Nanobody variants against a DUF4440 domain-containing protein

Target, a DUF4440 domain-containing protein from Actinomycetes: MDELRDRCAAQIRDLHRVIEDWLTGRAPRTAEAFAAFADAHSPEFTMVPPDGALLGRDELLPGFESAHGTAPGLRIRISDVALVHADTGGILVTYEEWQDGPAGKSGRRSTVLLEPHTSAPHGLRSRHLHETWIDRGR

Starting nanobody: QVQLQESGGGLVQAGGSLRLSCTTSGFTFRIYALSWFRQAPGEEREFVGRIYILRNITRYADSVKGRFTISRDNAKNTFYLQMNSLKTEDTAVYYCAAQLEGEDDLYWGQGTQVTVSS

A model of the two together, with the target as the first chain:
């Protein structure tokens, strides 16, 4: 339980570090650096951002590639990683994503379905992500 | 607070092109997503496309994919809807709408008329 949670947290934190490095421009704009983001997502990956749209990998990858370096100063912090369910087919995890940048601070409570993928750094990749806004009253 | 103003509408022949502008003011740095909607007479308002600012993700309704493109000019606080290969069924009032970071509400412009003649 604690070991599995720690592995999921490492995967989630590492992915958001990749995202932050890309969007800030600290990572080089190369196919190799981009692959760290792309390969963290299932070929069938889908997500629901806070506005309720359903986005697929085909929308996500081109957009993210072209966003390299467009958010200097962005910081992303992950907290409160919790396992909801785990079995041989996948792991359902919740966490908070806090962003601080030019637009100020915002927070999302996210639910991710991670699936096994033996060649991945932590043996896991994202299958589906659902995000909601966190109340800014905090 | 934020104000949105559409412009660039008009009369165009089928097969032609038009570029709409959405000029933003007030709190433009907080925009999370900018959307285009349209409404034909007697019809419900329908989604046309959206741009998510941070990740630069664009999404379009199936009816306009490959023909319409959303872009942005940060220096002018303006978003564009480039409409190519226009069809008579594209005739509508076009609206831009902004969603701010951390908020669910949309802020709407007043709309601009696009009329596509055969």

The site spans helices, strands and loops. In the binder's CDR2, Arg50 and Tyr52 engage target Asp51, Leu54 rests against target Leu23 and Leu74, and Ile57 lies on target Leu55, Glu59 and Leu60. Tyr32 in CDR1 and Glu101 in CDR3 both meet target Trp133. Numbering is sequential along each chain and follows no antibody scheme.

All structures and outcomes here are computed predictions, untested by experiment. Each variant is built on and compared with the baseline, the best design so far.

The first variant puts lysine in place of binder Thr58, and the predicted verdict is an improved binder. Either residue only grazes target Glu59, so local contacts do not explain the gain. Elsewhere, binder Glu101 picks up target Ala103, and binder Glu103 gains a backbone hydrogen bond to target Trp133. Lys58 enters the baseline.

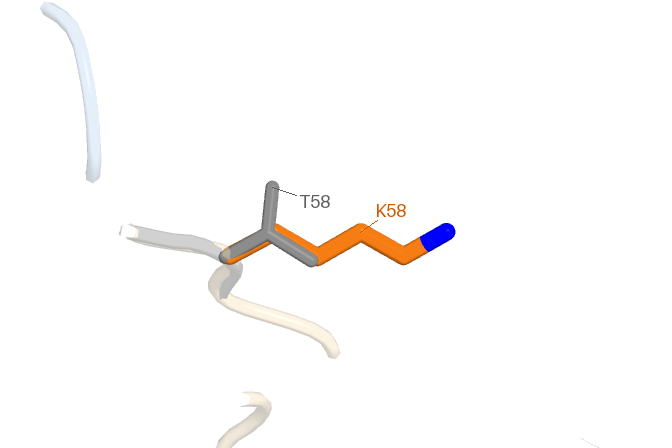
Lysine in place of Thr58, with the old side chain gray and the new one orange; target residues, blue in close-ups, are too distant to appear here. Here and below, any dashes link polar atoms that lie close in one sampled model; the description keeps to bonds found in a majority of the models.

Valine in place of binder Leu54, with histidine in place of Gln99, is predicted to render the binder far less potent. Leucine rests on target Leu23 and Leu74, whereas the shorter valine hardly reaches the target, a plausible cost. Position 99 stays marginal, and binder Glu101 loses its salt bridge to target Arg108.

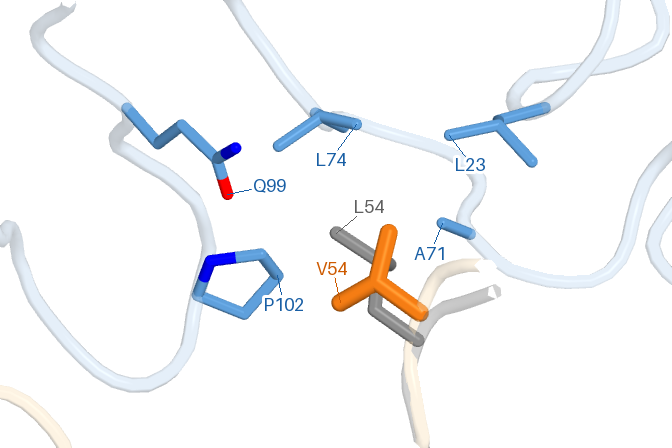
Valine in place of Leu54, near target Leu23, Ala71 and Leu74.

The next variant has asparagine in place of binder Arg50, arginine in place of Tyr52, phenylalanine in place of Glu101 and methionine in place of Glu103; computed affinity falls far below the baseline. No reliable binding mode emerges, so the new contacts are unknown. Removing the salt bridges to target Asp51 and Arg108 together may leave too little to orient the binder.

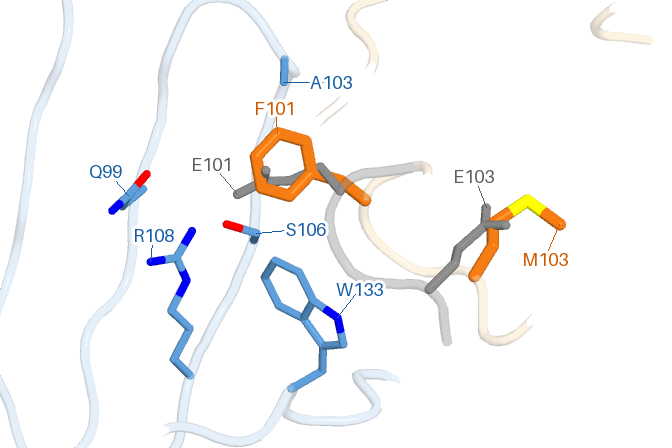
Phenylalanine and methionine in place of Glu101 and Glu103, laid onto the earlier pose beside target Ser106, Arg108 and Trp133.

With tryptophan in place of binder Tyr32, arginine in place of Tyr52, isoleucine in place of Glu101 and serine in place of Gly102, the modelled grip loosens greatly. Again the binder cannot be placed with confidence. The old residues engage target Asp51, Ser106, Arg108 and Trp133, and no single swap can be blamed.

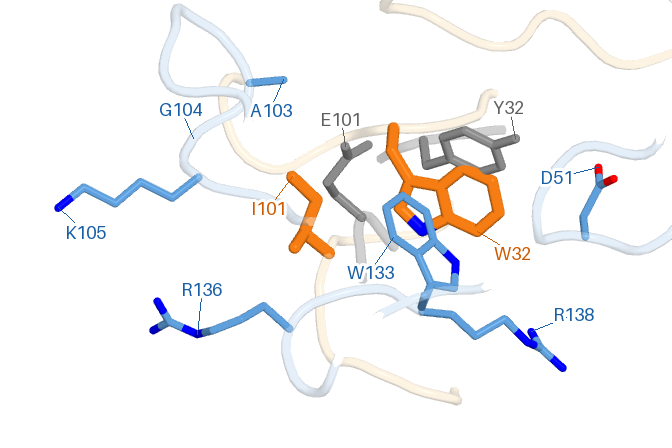
Isoleucine in place of Glu101 and tryptophan in place of Tyr32, with target Asp51, Ala103 and Trp133.

Serine in place of binder Phe29, with phenylalanine in place of Arg55, appears to boost predicted binding. Arg55 sits near target Arg108, a like charge. Phenylalanine removes that pairing, keeps the backbone hydrogen bond to target Phe64, and settles among target Ile19, Leu23, Phe37, Leu60 and Phe64. This hydrophobic fit is the likelier cause, since position 29 is peripheral, though neither swap is isolated. Both carry forward.

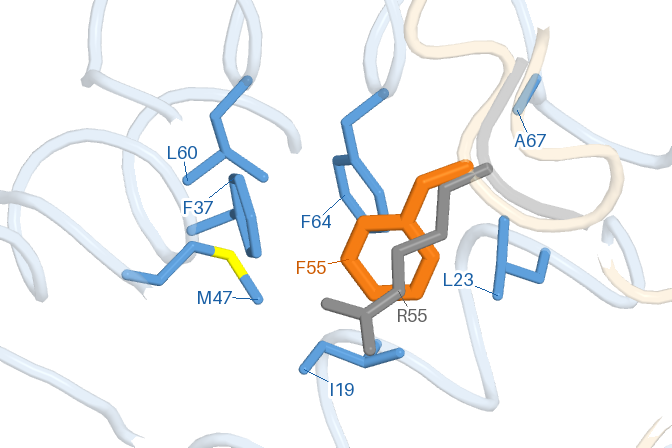
Phenylalanine in place of Arg55, among target Ile19, Leu23, Phe37, Leu60 and Phe64.

With arginine in place of binder Leu54 and glutamine in place of Glu101, binding is expected to be sharply reduced. Arginine leaves target Leu74 and forms a salt bridge with target Glu97, but approaches the positive target Arg108. Glutamine keeps the hydrogen bond to target Ser106 and loses the bridge to Arg108. These mixed changes do not show which swap is costly.

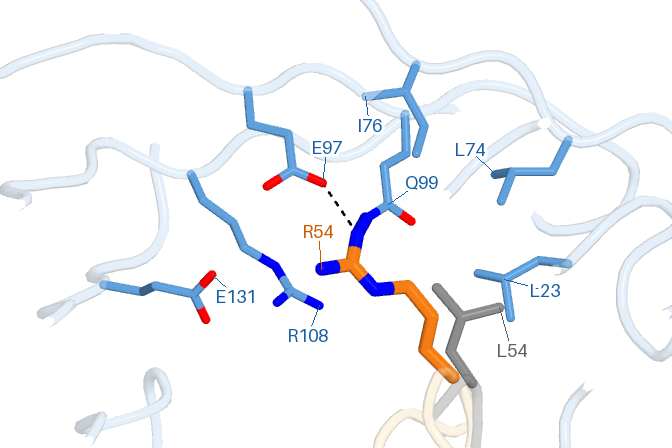
Arginine in place of Leu54, near target Leu23, Glu97 and Arg108.

A variant combines tryptophan in place of binder Tyr52, arginine in place of Leu54, arginine in place of Lys58 and tyrosine in place of Gly102. The computed verdict is an improved binder. Trp52 preserves the hydrogen bond to target Asp51. Arg54 gives up leucine's hydrophobic contacts but now bridges both target Glu97 and Glu131, perhaps offsetting the nearby Arg108. Binder Arg58 gains a hydrogen bond to target Ser66.

Where glycine offers almost nothing, Tyr102 lies against target Ser106, Trp133, Ile134 and Arg136 and hydrogen-bonds to the target backbone at Gly107 and Ile134. Binder Arg30 and Tyr32 add hydrogen bonds, while Glu101 loses its salt bridge, which therefore seems dispensable. Credit cannot be divided, and all four swaps join the baseline.

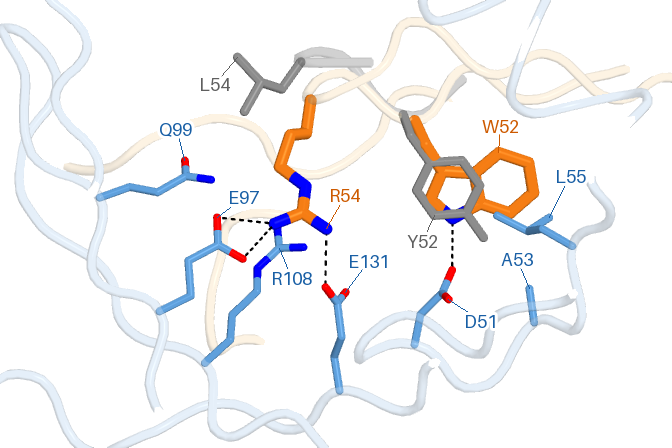
Arginine in place of Leu54 and tryptophan in place of Tyr52, with target Asp51, Glu97, Arg108 and Glu131.

Tyrosine in place of binder Arg54, with aspartate in place of Glu101, renders the binder much less potent in the prediction. Tyrosine reaches target Leu23, Leu74 and Gln99 but forfeits the bridges to the glutamates. The shorter aspartate misses target Ser106, and binder Tyr32 loses its hydrogen bonds to target Asp51. The added packing apparently cannot repay these polar losses.

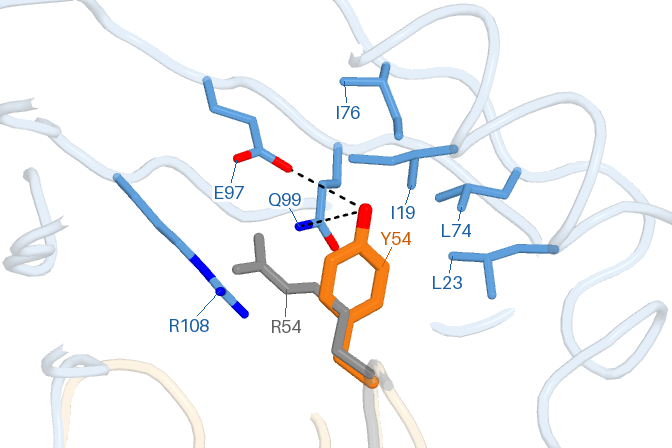
Tyrosine in place of Arg54, near target Leu23, Leu74, Glu97 and Gln99.

Another variant has glutamine in place of binder Ser29, valine in place of Arg54, threonine in place of Asn56 and histidine in place of Ile57; predicted affinity drops steeply. Valine offers neither salt bridges nor close packing. Histidine keeps target Leu55 but loses isoleucine's contacts with Glu59 and Leu60. These look the likelier costs, as Thr56 still bonds to target Ser66 and position 29 remains peripheral.

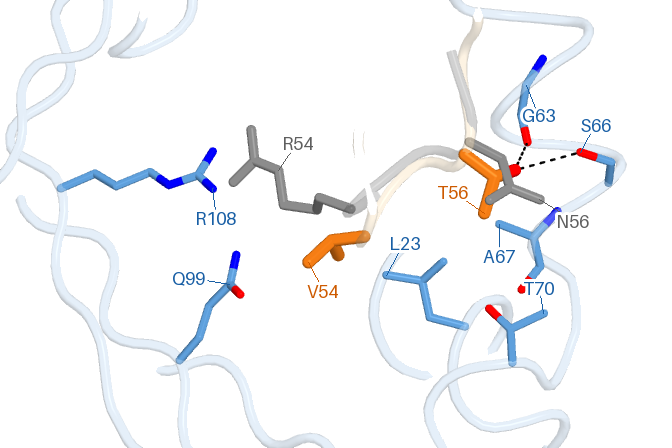
Valine in place of Arg54 and threonine in place of Asn56, with target Leu23, Gly63 and Ser66.

With leucine in place of binder Tyr32, asparagine in place of Trp52, valine in place of Asn56 and threonine in place of Tyr102, the computed grip loosens severely. The complex is too uncertain for contacts to be read. Each departing aromatic supplies both packing and hydrogen bonding, around target Asp51 or Trp133, and smaller side chains probably cannot cover the same surface.

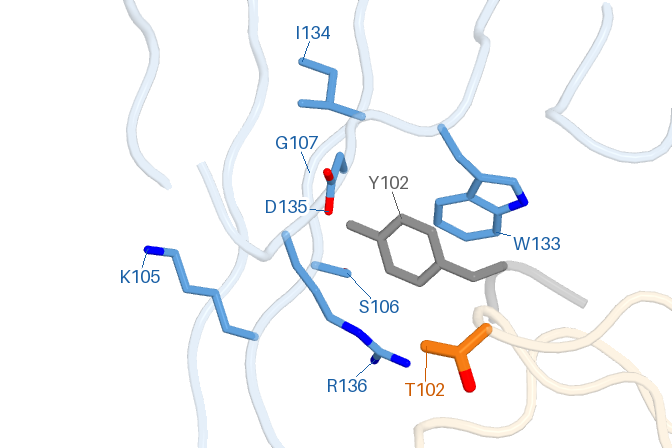
Threonine in place of Tyr102, laid onto the earlier pose beside target Ser106, Trp133 and Ile134.

Threonine in place of binder Ile53, isoleucine in place of Arg54, threonine in place of Arg58 and arginine in place of Tyr102 together appear to compromise predicted binding badly. Position 53 has no lasting contact either way. Ile54 loses the salt bridges, and Thr58 the bond to target Ser66. Arg102 retains only target Trp133 from tyrosine's broad footprint, so several losses probably add up.

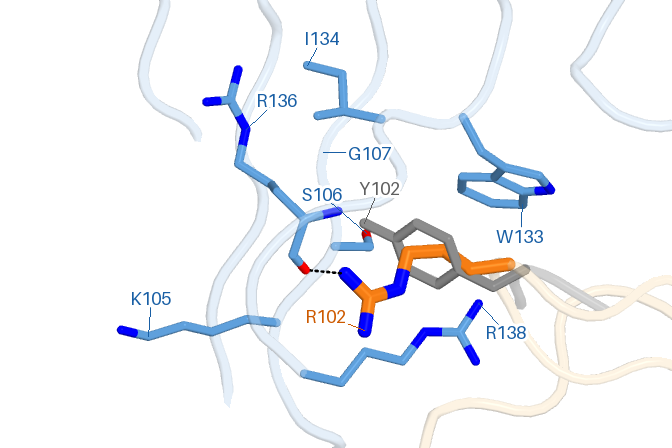
Arginine in place of Tyr102, near target Ser106, Trp133 and Arg136.

With glutamine in place of binder Arg50 and histidine in place of Asn56, modelled binding is greatly reduced. Histidine keeps most of asparagine's contacts, though not the bond to the backbone of target Ser66. Neutral glutamine cannot form the salt bridge to target Asp51, and binder Tyr32 also loses a hydrogen bond to that residue. Weaker anchoring at Asp51 is a reasonable reading.

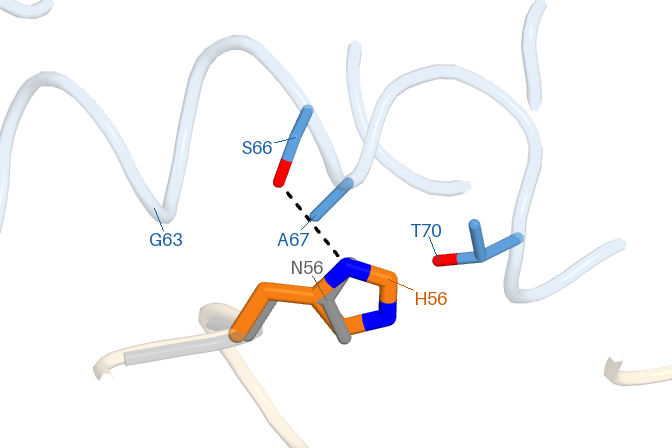
Histidine in place of Asn56, beside target Gly63, Ser66 and Ala67.

The next variant carries arginine in place of binder Trp52, leucine in place of Arg54, and glycine in place of both Phe55 and Tyr102. The predicted verdict is an impaired binder. Arg52 pairs with target Asp51, and Leu54 regains target Leu23 and Leu74. Gly55 keeps the backbone bond to target Phe64, but both glycines surrender aromatic packing, which likely outweighs those gains.

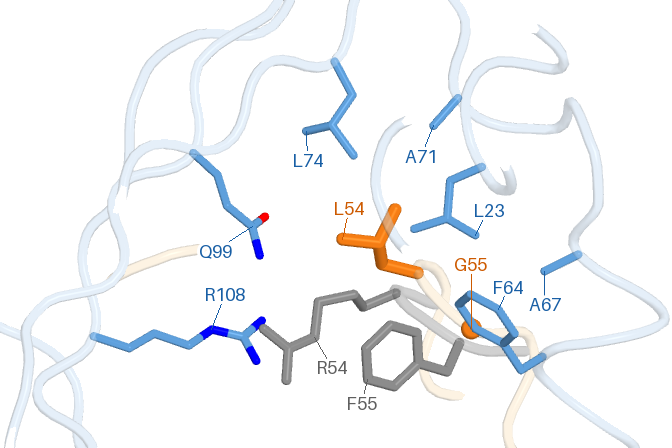
Leucine in place of Arg54 and glycine in place of Phe55, with target Leu23, Phe64 and Leu74.

Leucine in place of binder Phe55, glycine in place of Asn56, alanine in place of Gln99 and glutamine in place of Glu101 are expected to render the binder far less potent. Leucine meets target Met47 but no longer reaches Ile19 or Leu23. Gly56 drops the bonds to target Ser66, and binder Gln101 and Arg30 both lack theirs to target Ser106. Position 99 has little to lose, so the cost is probably spread over the other changes.

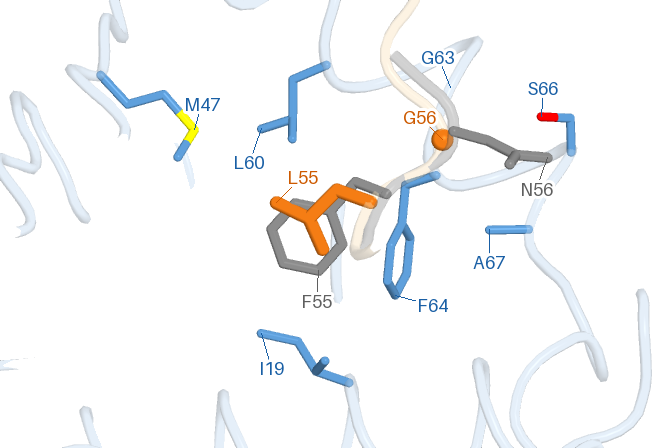
Leucine in place of Phe55 and glycine in place of Asn56, with target Met47, Phe64 and Ser66.

Leucine in place of binder Arg54, glycine in place of both Phe55 and Tyr102, and serine in place of Asp104 appear to compromise computed binding. Ser104 only brushes target Trp133. Leu54 trades salt bridges for hydrophobic contact, and binder Glu101 recovers its bridge to target Arg108. Even with Trp52 retained, this seems too little to replace the two rings.

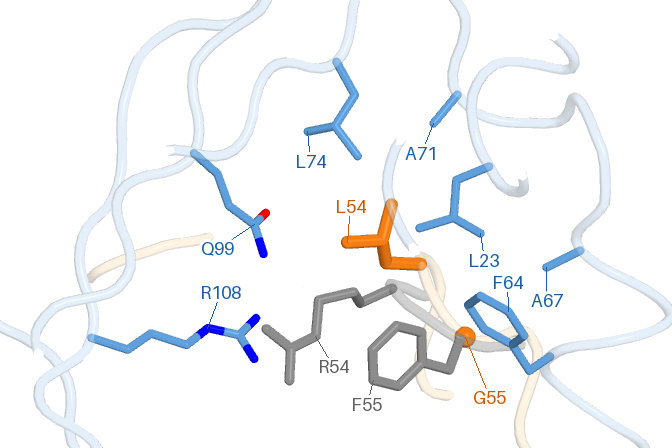
Leucine and glycine in place of Arg54 and Phe55, near target Leu23, Phe64 and Arg108.

With isoleucine in place of binder Arg30 and asparagine in place of Ile57, binding is predicted to be reduced. Ile30 touches target Ala103 and Gly104 but cannot make arginine's hydrogen bonds to Gly104 and Ser106. Polar Asn57 gives up close packing on target Leu55, Glu59 and Leu60. Either mismatch could account for the decline.

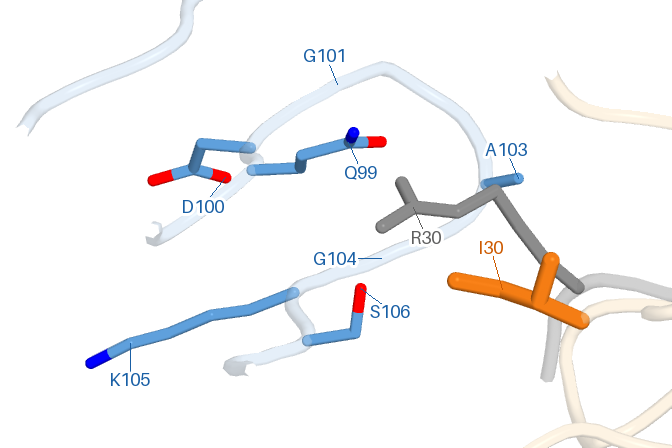
Isoleucine in place of Arg30, near target Ala103, Gly104 and Ser106.

The best design overall is the seventh variant, which differs from the start by Ser29, Trp52, Arg54, Phe55, Arg58 and Tyr102. It is predicted to bind far better than the starting nanobody, with a confidently modelled interface.

Final nanobody: QVQLQESGGGLVQAGGSLRLSCTTSGFTSRIYALSWFRQAPGEEREFVGRIWIRFNIRRYADSVKGRFTISRDNAKNTFYLQMNSLKTEDTAVYYCAAQLEYEDDLYWGQGTQVTVSS

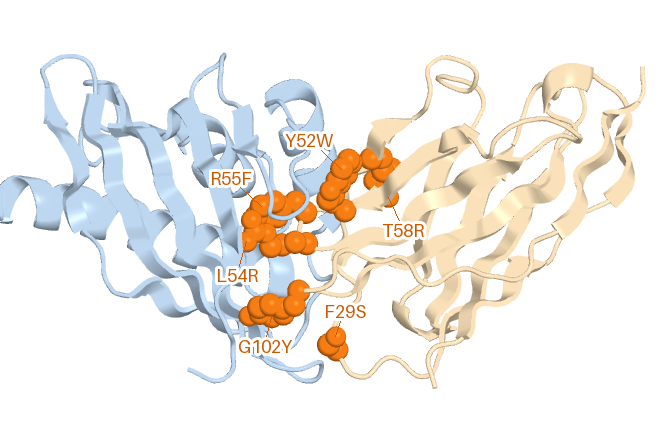
The whole final complex, with the target pale blue, the binder pale orange and the side chains that differ from the start as orange spheres.

The predictions favor aromatic bulk at two binder positions: phenylalanine at 55, in the hydrophobic patch around target Leu23 and Phe64, and tyrosine at 102, against target Trp133 and the neighboring backbone. At 54 they favor an arginine that reaches both target Glu97 and Glu131, with leucine a workable hydrophobic alternative. Around target Asp51 they favor a positive binder Arg50 and hydrogen-bonding aromatics at 32 and 52. Binder Ile57 supplies nonpolar packing, Asn56 and Arg58 bond to target Ser66, and binder Arg30 and Glu101 bond to target Ser106.

The predictions disfavor variants with valine, isoleucine or tyrosine at binder position 54, polar residues at 57, a neutral residue at 50, any tested replacement of Glu101, or loss of the interface aromatics. Nearly all swaps come in groups, so these preferences for individual positions remain inferences.